The binder covers a patch where a helix, a loop and a strand lie together on a substrate-binding domain-containing protein from Ruegeria. This surface mixes nonpolar side chains with charged groups and exposed backbone.

Target sequence: MRSTQHLTDFGHKHIAYFGSIEQTLVREEGIAGYLSALDKLDGVRPIVWPCEETMRSGVEAIAAPRHQHPEVTGIVCNGDVVALGACFGLIRSNLKPGHDFSVVGFDDIEDAAVSTPGLSTMAINPKKLGTRLAEILLDRMRTPELPVRQFEHSATLVARGTSGPVPDH

The binder is a nanobody, and its starting sequence is: QVQLAETGGGLVQPGGARTLSCAASESLGIVYAEGWYRQAPGKPRELVAEIGYAGRTTYGDSLKGRFTISRDNAANTVNLQMNNLAPEDTALYYCNALVPGPGYNEEYWGQGTQVTVSS

Predicted starting complex, target first:
């Protein structure tokens, strides 16, 4: 949700989702968060591109949305590896990530910070996440009749150079 | 094949009310949008109401206030409440669902249910 909202705050309306359609540990991100953010916009339809989280998948995936959906101006990815791959795909096509097309990843891996341009992404606190999951498990061990529930943990936007305003056309 | 089924149509007097319901024959998975459309004889199909993934509603021109779309998650139906019906509301009413797919969106449509408002 916050990654998609970052792009909509820049004026993007047609944003593709690259990643799994299964819910993630961070509910605000992933397909549910993407769909919820788009639901705030009038007349906008989702564009979902399921892909493996690999560099090659990102390189290849960026071409199809640009061809089939020329209205798309940005993507949100469920991982930094596929997002960096998309950035390489844009560069191969002589396009500038953050200027001609926006890319937002997830995880804030080390490569996201050192890439050129730096990858805009979502960071989680792995220690807080692990602690919270352990607490949920212990609660279930003490009170096994509790319903199974999903842990929701907010990710923090790290804005870098791969996201920016909608290009003029 | 997944089928959408509309119920609640029929003959109604002017000023009357009707509730249409739409149900799928089996789960569609993640549904981004569900809606109602109508088509009067000799006219193109037009939007009546749509409800989005997080509950955003959209209405056709001049229908907001008289028509209300809602989702009943317990019954797995999408309902259209129609109030103050007039002869110009006579049409075949279709429900639809929009399901995100790889690189495209799949649209599912019902066969339609007739609503006839006597003149």
């Amino acid at each position: 949700m916050r990654s998609t909202q970052h792009l909509t705050d820049f004026g993007h309306k047609h944003i593709a989702y690259f990643g799994s359609i299964e819910q993630t540990l961070v509910r605000e991100e992933g397909i549910a968060g993407y769909l919820s953010a788009l639901d705030k916009l009038d007349g906008v339809r989702p564009i979902v591109w399921p892909c493996e989280e690999t560099m090659r998948s990102g390189v290849e995936a960026i071409a199809a949305p640009r061809h089939q959906h020329p209205e798309v101006t940005g993507i949100v990815c469920n991982g930094d590896v596929v997002a960096l791959g998309a950035c390489f795909g844009l560069i191969r096509s002589n396009l500038k990530p953050g200027h001609d097309f926006s890319v937002v990843g997830f995880d804030d891996i080390e490569d996201a910070a050192v890439s050129t341009p730096g990858l805009s992404t979502m960071a989680i606190n792995p220690k807080k996440l692990g602690t919270r999951l352990a607490e949920i498990l212990l609660d279930r061990m003490r009170t096994p009749e509790l319903p199974v529930r999903q842990f929701e943990h907010s990710a923090t936007l790290v804005a870098r150079g791969t996201s920016g305003p909608v290009p003029d056309h | 094949q997944v089928q959408l089924a509309e119920t609640g149509g029929g003959l109604v007097q002017p000023g009357g009310a009707r509730t249409l319901s739409c149900a799928a024959s089996e789960s569609l998975g993640i549904v981004y949008a569900e809606g109602w459309y109508r088509q009067a004889p000799g006219k193109p199909r037009e939007l009546v109401a749509e409800i989005g993934y997080a509950g955003r509603t959209t209405y056709g021109d001049s229908l907001k206030g008289r028509f209300t779309i809602s989702r009943d998650n317990a019954a797995n139906t999408v309902n259209l409440q129609m109030n103050n019906l007039a002869p110009e509301d006579t049409a075949l009413y279709y429900c639809n669902a929009l399901v995100p797919g790889p690189g495209y969106n799949e649209e599912y449509w019902g066969q339609g249910t007739q609503v006839t408002v006597s003149s």

Residues are numbered sequentially along each chain, not by an antibody scheme. All structures and binding outcomes here are computed, and none has been tested by experiment.

At the start, the backbone of binder residues 53 to 56, in CDR2, hydrogen bonds to Asp39 on the target helix. In CDR1, binder Tyr32 rests against target Leu35, Arg45 and Pro46, while CDR3 follows the target strand, with binder Gly103 bonded backbone to backbone with target Val48. Each step edits the parent sequence, meaning the best design so far.

The Asn105Gln edit in CDR3 compromises predicted affinity for the target. Asparagine hydrogen bonds to the backbone of target Pro46, whereas glutamine only grazes that stretch, perhaps because its extra methylene displaces the amide. Binder Pro100 also trades target Val48 for Ile21. The parent sequence is unchanged.

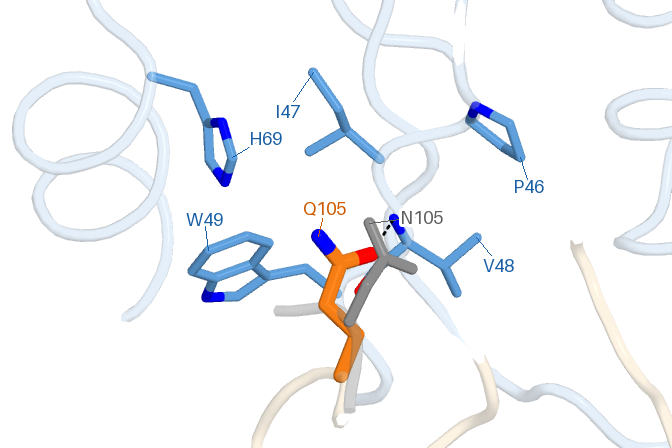
Asn105Gln near target Pro46, Ile47 and Val48, with the old binder laid onto the new pose, the old side chain gray, the new one orange and target residues blue. Each close-up shows one of several predicted models, with close polar atoms joined by dashes; the text counts only contacts that most of the models share.

For Arg56Leu in CDR2, the predicted change in binding is a large decrease. Arginine lies against target Asp39 and bonds to it through the backbone. Leucine removes a positive charge beside an acidic residue, a plausible cost, but the complex cannot be modelled reliably enough to compare contacts. Arg56 stays.

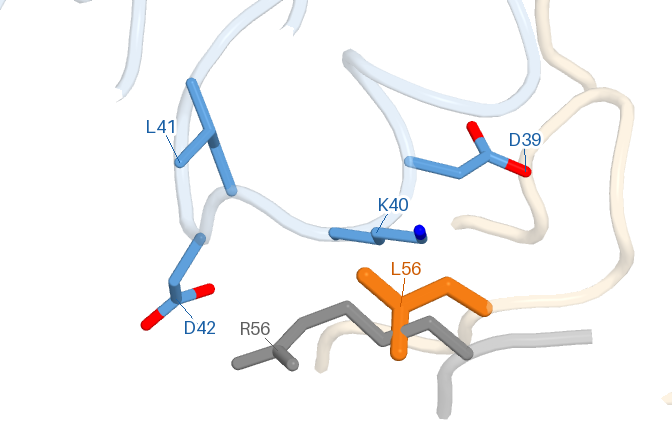
Arg56Leu with target Asp39, Lys40, Leu41 and Asp42.

Once Ala33Ser in CDR1 and Pro100Phe in CDR3 are made, the binder is predicted to grip the target more tightly than the parent sequence does. Proline reaches only target Val48, while the phenyl ring adds Tyr34, Leu35, Pro46 and Ile47, spanning helix and strand. Binder residue 33 hardly meets target Arg45 in either form. The added nonpolar contact may explain the gain, though this step does not separate the edits. Both are carried forward.

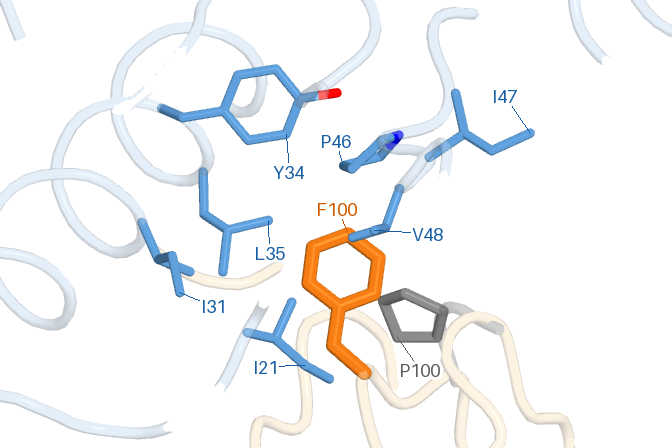
Pro100Phe among target Tyr34, Leu35, Pro46, Ile47 and Val48.

If the binder takes on Tyr53Phe and Phe100Pro, its engagement with the target is expected to be severely impaired. The restored proline falls back to target Val48 alone. Binder Phe53 still sits on the helix but lacks tyrosine's backbone hydrogen bond to target Asp39, and the whole binder shifts. Either edit could contribute, and neither is kept.

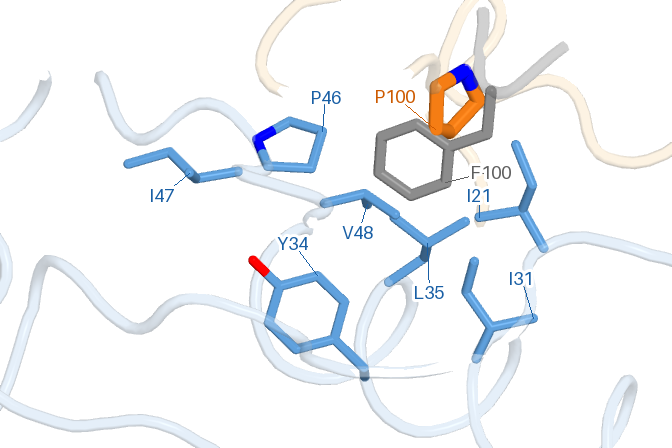
Phe100Pro with target Tyr34, Leu35, Pro46, Ile47 and Val48.

The Asn105Gly edit boosts predicted affinity. In the parent sequence, Asn105 now touches target Val48 and bonds to its backbone; glycine makes no lasting contact. Other CDR3 contacts rearrange: binder Pro102 gains target Ile21 and Pro50, and binder Phe100 exchanges target Pro46 and Ile47 for Tyr17. Glycine's backbone freedom may let the loop settle better. The edit joins the parent sequence.

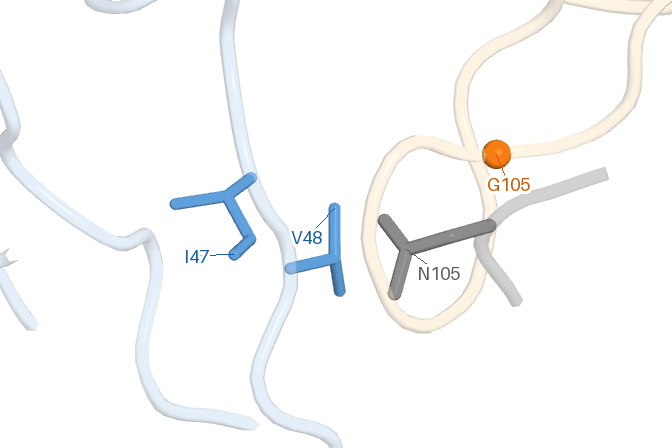
Asn105Gly beside target Ile47 and Val48.

For Tyr32Thr, the computed change in binding is essentially none. Threonine keeps the contacts with target Leu35 and Pro46 but gives up the hydrogen bond to target Arg45, which suggests that this bond adds little in this setting. The parent sequence retains Tyr32.

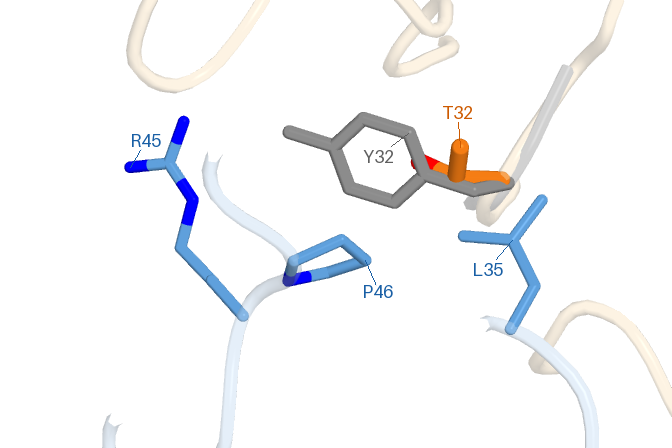
Tyr32Thr with target Leu35, Arg45 and Pro46.

Once Gly52His is made in CDR2, the modelled grip is looser than that of the parent sequence. Glycine scarcely reaches target Asp39. Histidine presses against it, and binder Gly55 and Arg56 lose their backbone hydrogen bonds to it. The ring seems to crowd the aspartate out of its seat, and the edit is dropped.

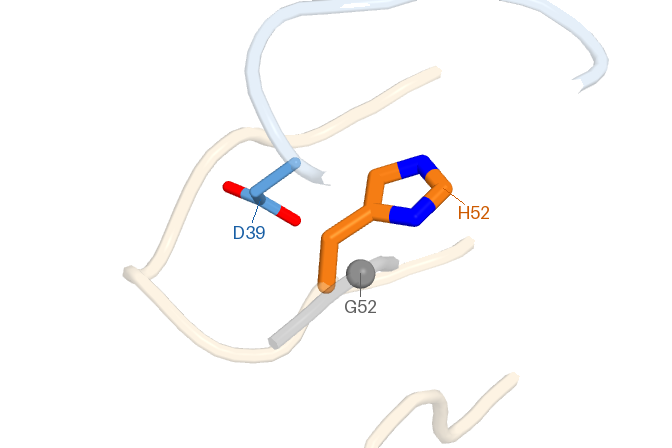
Gly52His next to target Asp39.

With Arg56Asn, engagement is predicted to be greatly impaired. Asparagine hydrogen bonds to both the side chain and backbone of target Asp39, but loses arginine's contacts with target Lys40 and Leu41 and its salt bridge to Asp42. Binder Gly55 also lets go of Asp39. Alongside the leucine result, this suggests that the position needs arginine's reach and charge, so Arg56 remains.

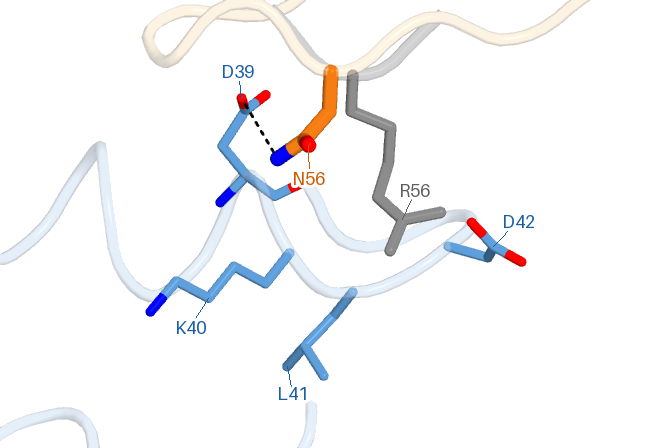
Arg56Asn with target Asp39, Lys40, Leu41 and Asp42.

The Pro102Thr edit in CDR3 leaves predicted affinity about where it is. Threonine, similar in size to proline, still meets target Pro50. It loses target Ile21, but binder Phe100 picks that residue up, possibly in compensation. The edit is not carried forward.

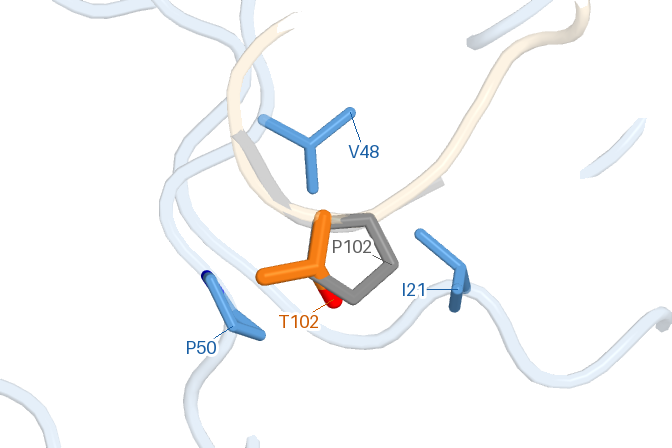
Pro102Thr near target Ile21, Val48 and Pro50.

For Tyr53Ile, the prediction is a large decrease in binding. Isoleucine keeps tyrosine's contacts with target Ala32, Leu35 and Ser36 and its backbone bond to Asp39, although binder Gly55 loses its own bond to that aspartate. A side chain branched near the backbone may distort CDR2, but the contacts do not fully explain so large a drop. Tyr53 stays.

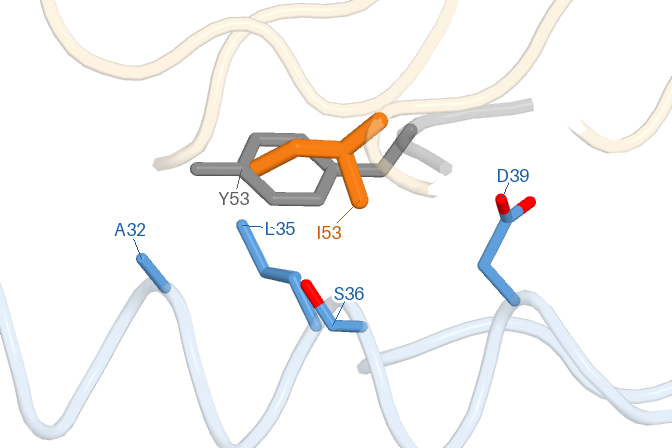
Tyr53Ile with target Ala32, Leu35, Ser36 and Asp39.

Once Tyr104Thr is made in CDR3, the binder is expected to hold on about as tightly as the parent sequence does. Tyrosine lies against target Arg45, Ile47 and His69 and hydrogen bonds to Glu71, while threonine merely brushes target Pro46. Binder Arg56 gains packing against target Asp42, yet it is unclear why losing so much costs so little. Tyr104 is retained.

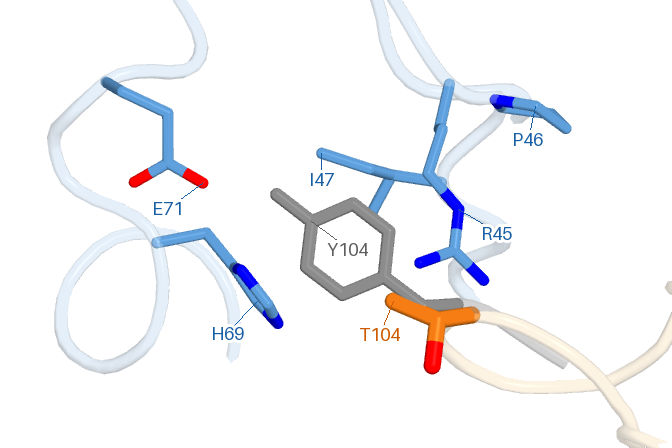
Tyr104Thr with target Arg45, Pro46, Ile47, His69 and Glu71.

If the binder takes on Tyr32Pro and Gly52Ser, its modelled engagement is sharply impaired. Proline keeps target Leu35 and Pro46 without the bond to Arg45, as threonine does, but may also constrain the CDR1 backbone. Serine hydrogen bonds to target Asp39, while the backbone bonds from binder Tyr53 and Ala54 to that residue disappear. This echoes the disruption seen with histidine, although the loss cannot be assigned to one edit. Both are discarded.

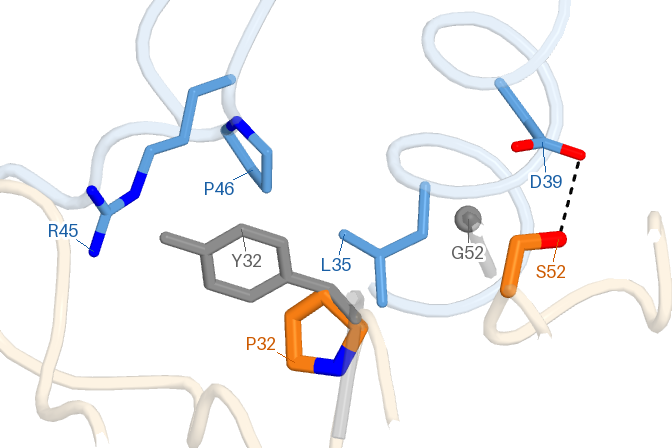
Tyr32Pro and Gly52Ser with target Leu35, Asp39, Arg45 and Pro46.

The Phe100Val edit raises predicted affinity. Phenylalanine touches target Tyr17, Ile31, Tyr34, Leu35 and Val48, and valine keeps only Leu35. However, binder Tyr32 now lies against target Leu38 and hydrogen bonds to the backbone of Leu38 and Asp39. The smaller side chain may preserve a nonpolar foothold on the helix while letting CDR1 seat more closely. Val100 enters the parent sequence.

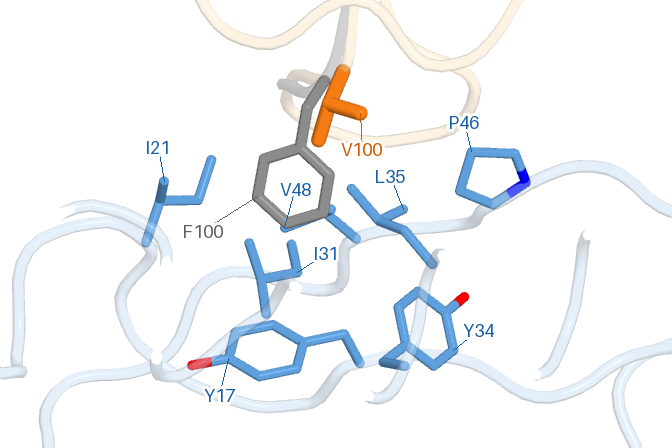
Phe100Val among target Tyr17, Ile31, Tyr34, Leu35 and Val48.

For Gly101Asn with Gly103Leu, both in CDR3, the computed change in binding is a large decrease. Binder residue 101 stays at the fringe of target Ile21 and Val48. Leu103 keeps the backbone bond to Val48 and adds target Pro50 and Pro65, but binder Tyr104 loses its backbone bond to target Arg45, and CDR2 loses some packing on the helix. The loop may need a shape that glycine adopts more easily at one or both positions. Neither edit is kept.

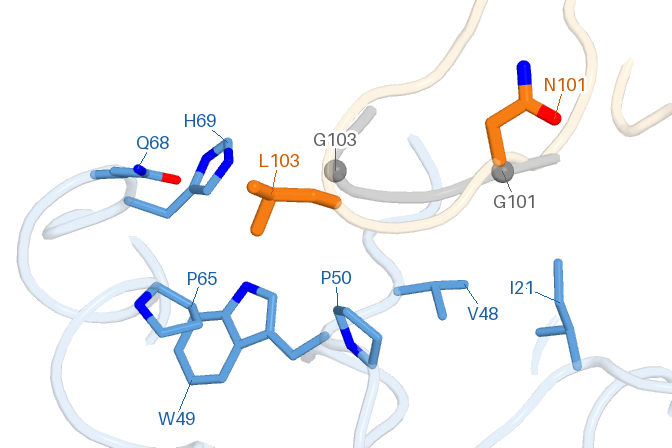
Gly101Asn and Gly103Leu near target Ile21, Val48, Pro50 and Pro65.

Once Tyr32Ser and Pro102Lys are made, the predicted grip is looser than that of the parent sequence. Serine only skims target Leu35 and Pro46 and lacks tyrosine's bonds to the backbone of target Leu38 and Asp39. Lysine meets target Pro50 as proline does. The contacts point toward the missing tyrosine, but the edits are not tested separately, and both are dropped.

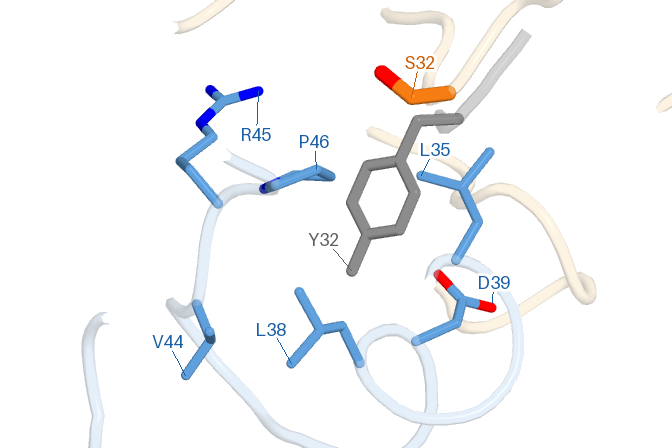
Tyr32Ser with target Leu35, Leu38, Asp39 and Pro46.

With Tyr53Gly, engagement is expected to be greatly impaired. In the parent sequence, tyrosine hydrogen bonds to target Glu28 and lies along Ala32, Leu35, Ser36 and Asp39. Glycine keeps only a faint contact with Asp39, and binder Tyr32 loses its hold on target Leu38 and Asp39, suggesting that the ring also helps position CDR1. The edit is not kept.

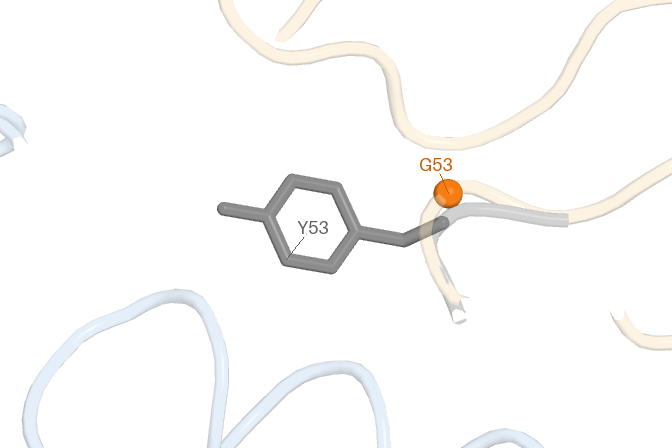
Tyr53Gly, with the old binder laid onto the new pose and no target residue near enough to be drawn.

The Tyr53Thr edit severely compromises predicted affinity. Threonine touches target Leu35 and Asp39 but misses Glu28, Ala32 and Ser36, and the backbone bonds to Asp39 from binder residues 53, 55 and 56 are lost. As with isoleucine and glycine, a smaller side chain seems unable to stand in for the aromatic ring. The parent sequence is unchanged.

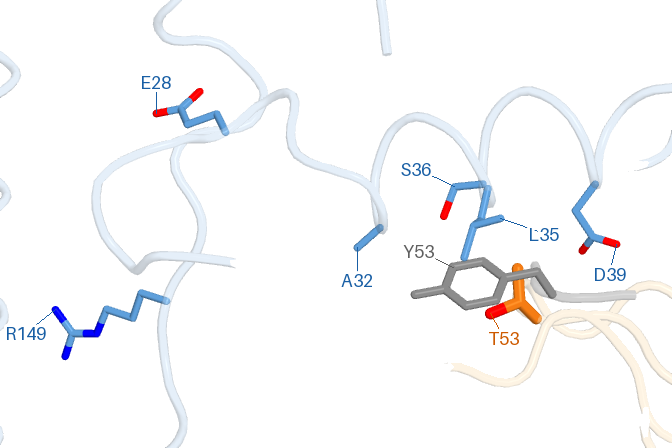
Tyr53Thr with target Glu28, Ala32, Leu35, Ser36 and Asp39.

For Gly101Asp with Gly103Ser, the modelled change in binding is a steep decrease. Aspartate brings a charge against the nonpolar target Ile21, and serine loses the backbone pairing with target Val48. Binder Tyr104 also parts from target Arg45. CDR3 appears to loosen from the strand, though the share of each edit is unknown, and neither is carried forward.

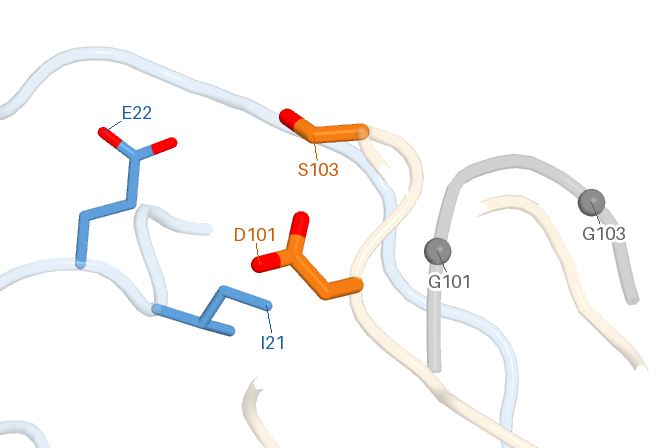
Gly101Asp and Gly103Ser near target Ile21 and Glu22, with the old binder laid onto the new pose.

The best design overall is the parent sequence established by the Phe100Val step. It differs from the start by Ala33Ser, Pro100Val and Asn105Gly, its interface is modelled with confidence, and it is predicted to bind far better than the starting design.

Final sequence: QVQLAETGGGLVQPGGARTLSCAASESLGIVYSEGWYRQAPGKPRELVAEIGYAGRTTYGDSLKGRFTISRDNAANTVNLQMNNLAPEDTALYYCNALVVGPGYGEEYWGQGTQVTVSS

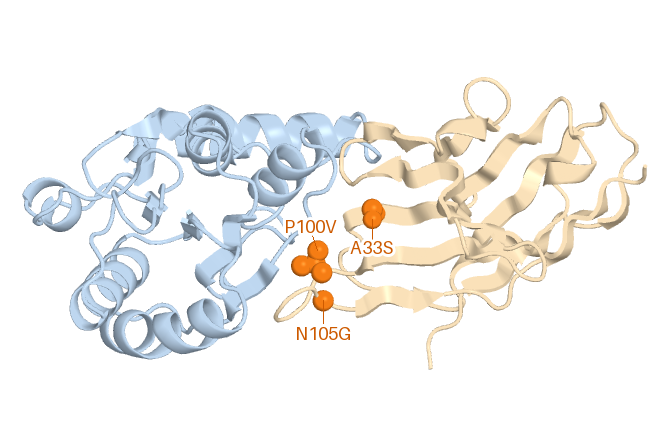
The whole final complex, with the target pale blue, the binder pale orange and the side chains that differ from the start as orange spheres.

The predictions favor a binder whose CDR2 backbone, from residue 53 to 56, cradles target Asp39. They prefer glycine at binder position 52 to leave room, tyrosine at 53 to lie along the helix and reach target Glu28, and arginine at 56 to extend to target Lys40 and Asp42. Every tested design that replaces one of these three fares worse, even when the new side chain makes its own contact with Asp39. At binder position 32, threonine is tolerated alongside Phe100, but in the best design tyrosine bonds to the backbone at the end of the target helix and appears worth keeping.

In CDR3, the predictions favor a compact nonpolar side chain at position 100 against target Leu35, and glycine at 105. Binder Gly103 pairs with the target strand at Val48, and replacing it together with Gly101 is strongly disfavored. Binder positions 102 and 104 each accept threonine, and the separate value of Ser33 is unknown. The main things to avoid are crowding target Asp39, shortening binder residues 53 or 56, and gaining side-chain contacts at the expense of the backbone hydrogen bonds that seem to seat the loops.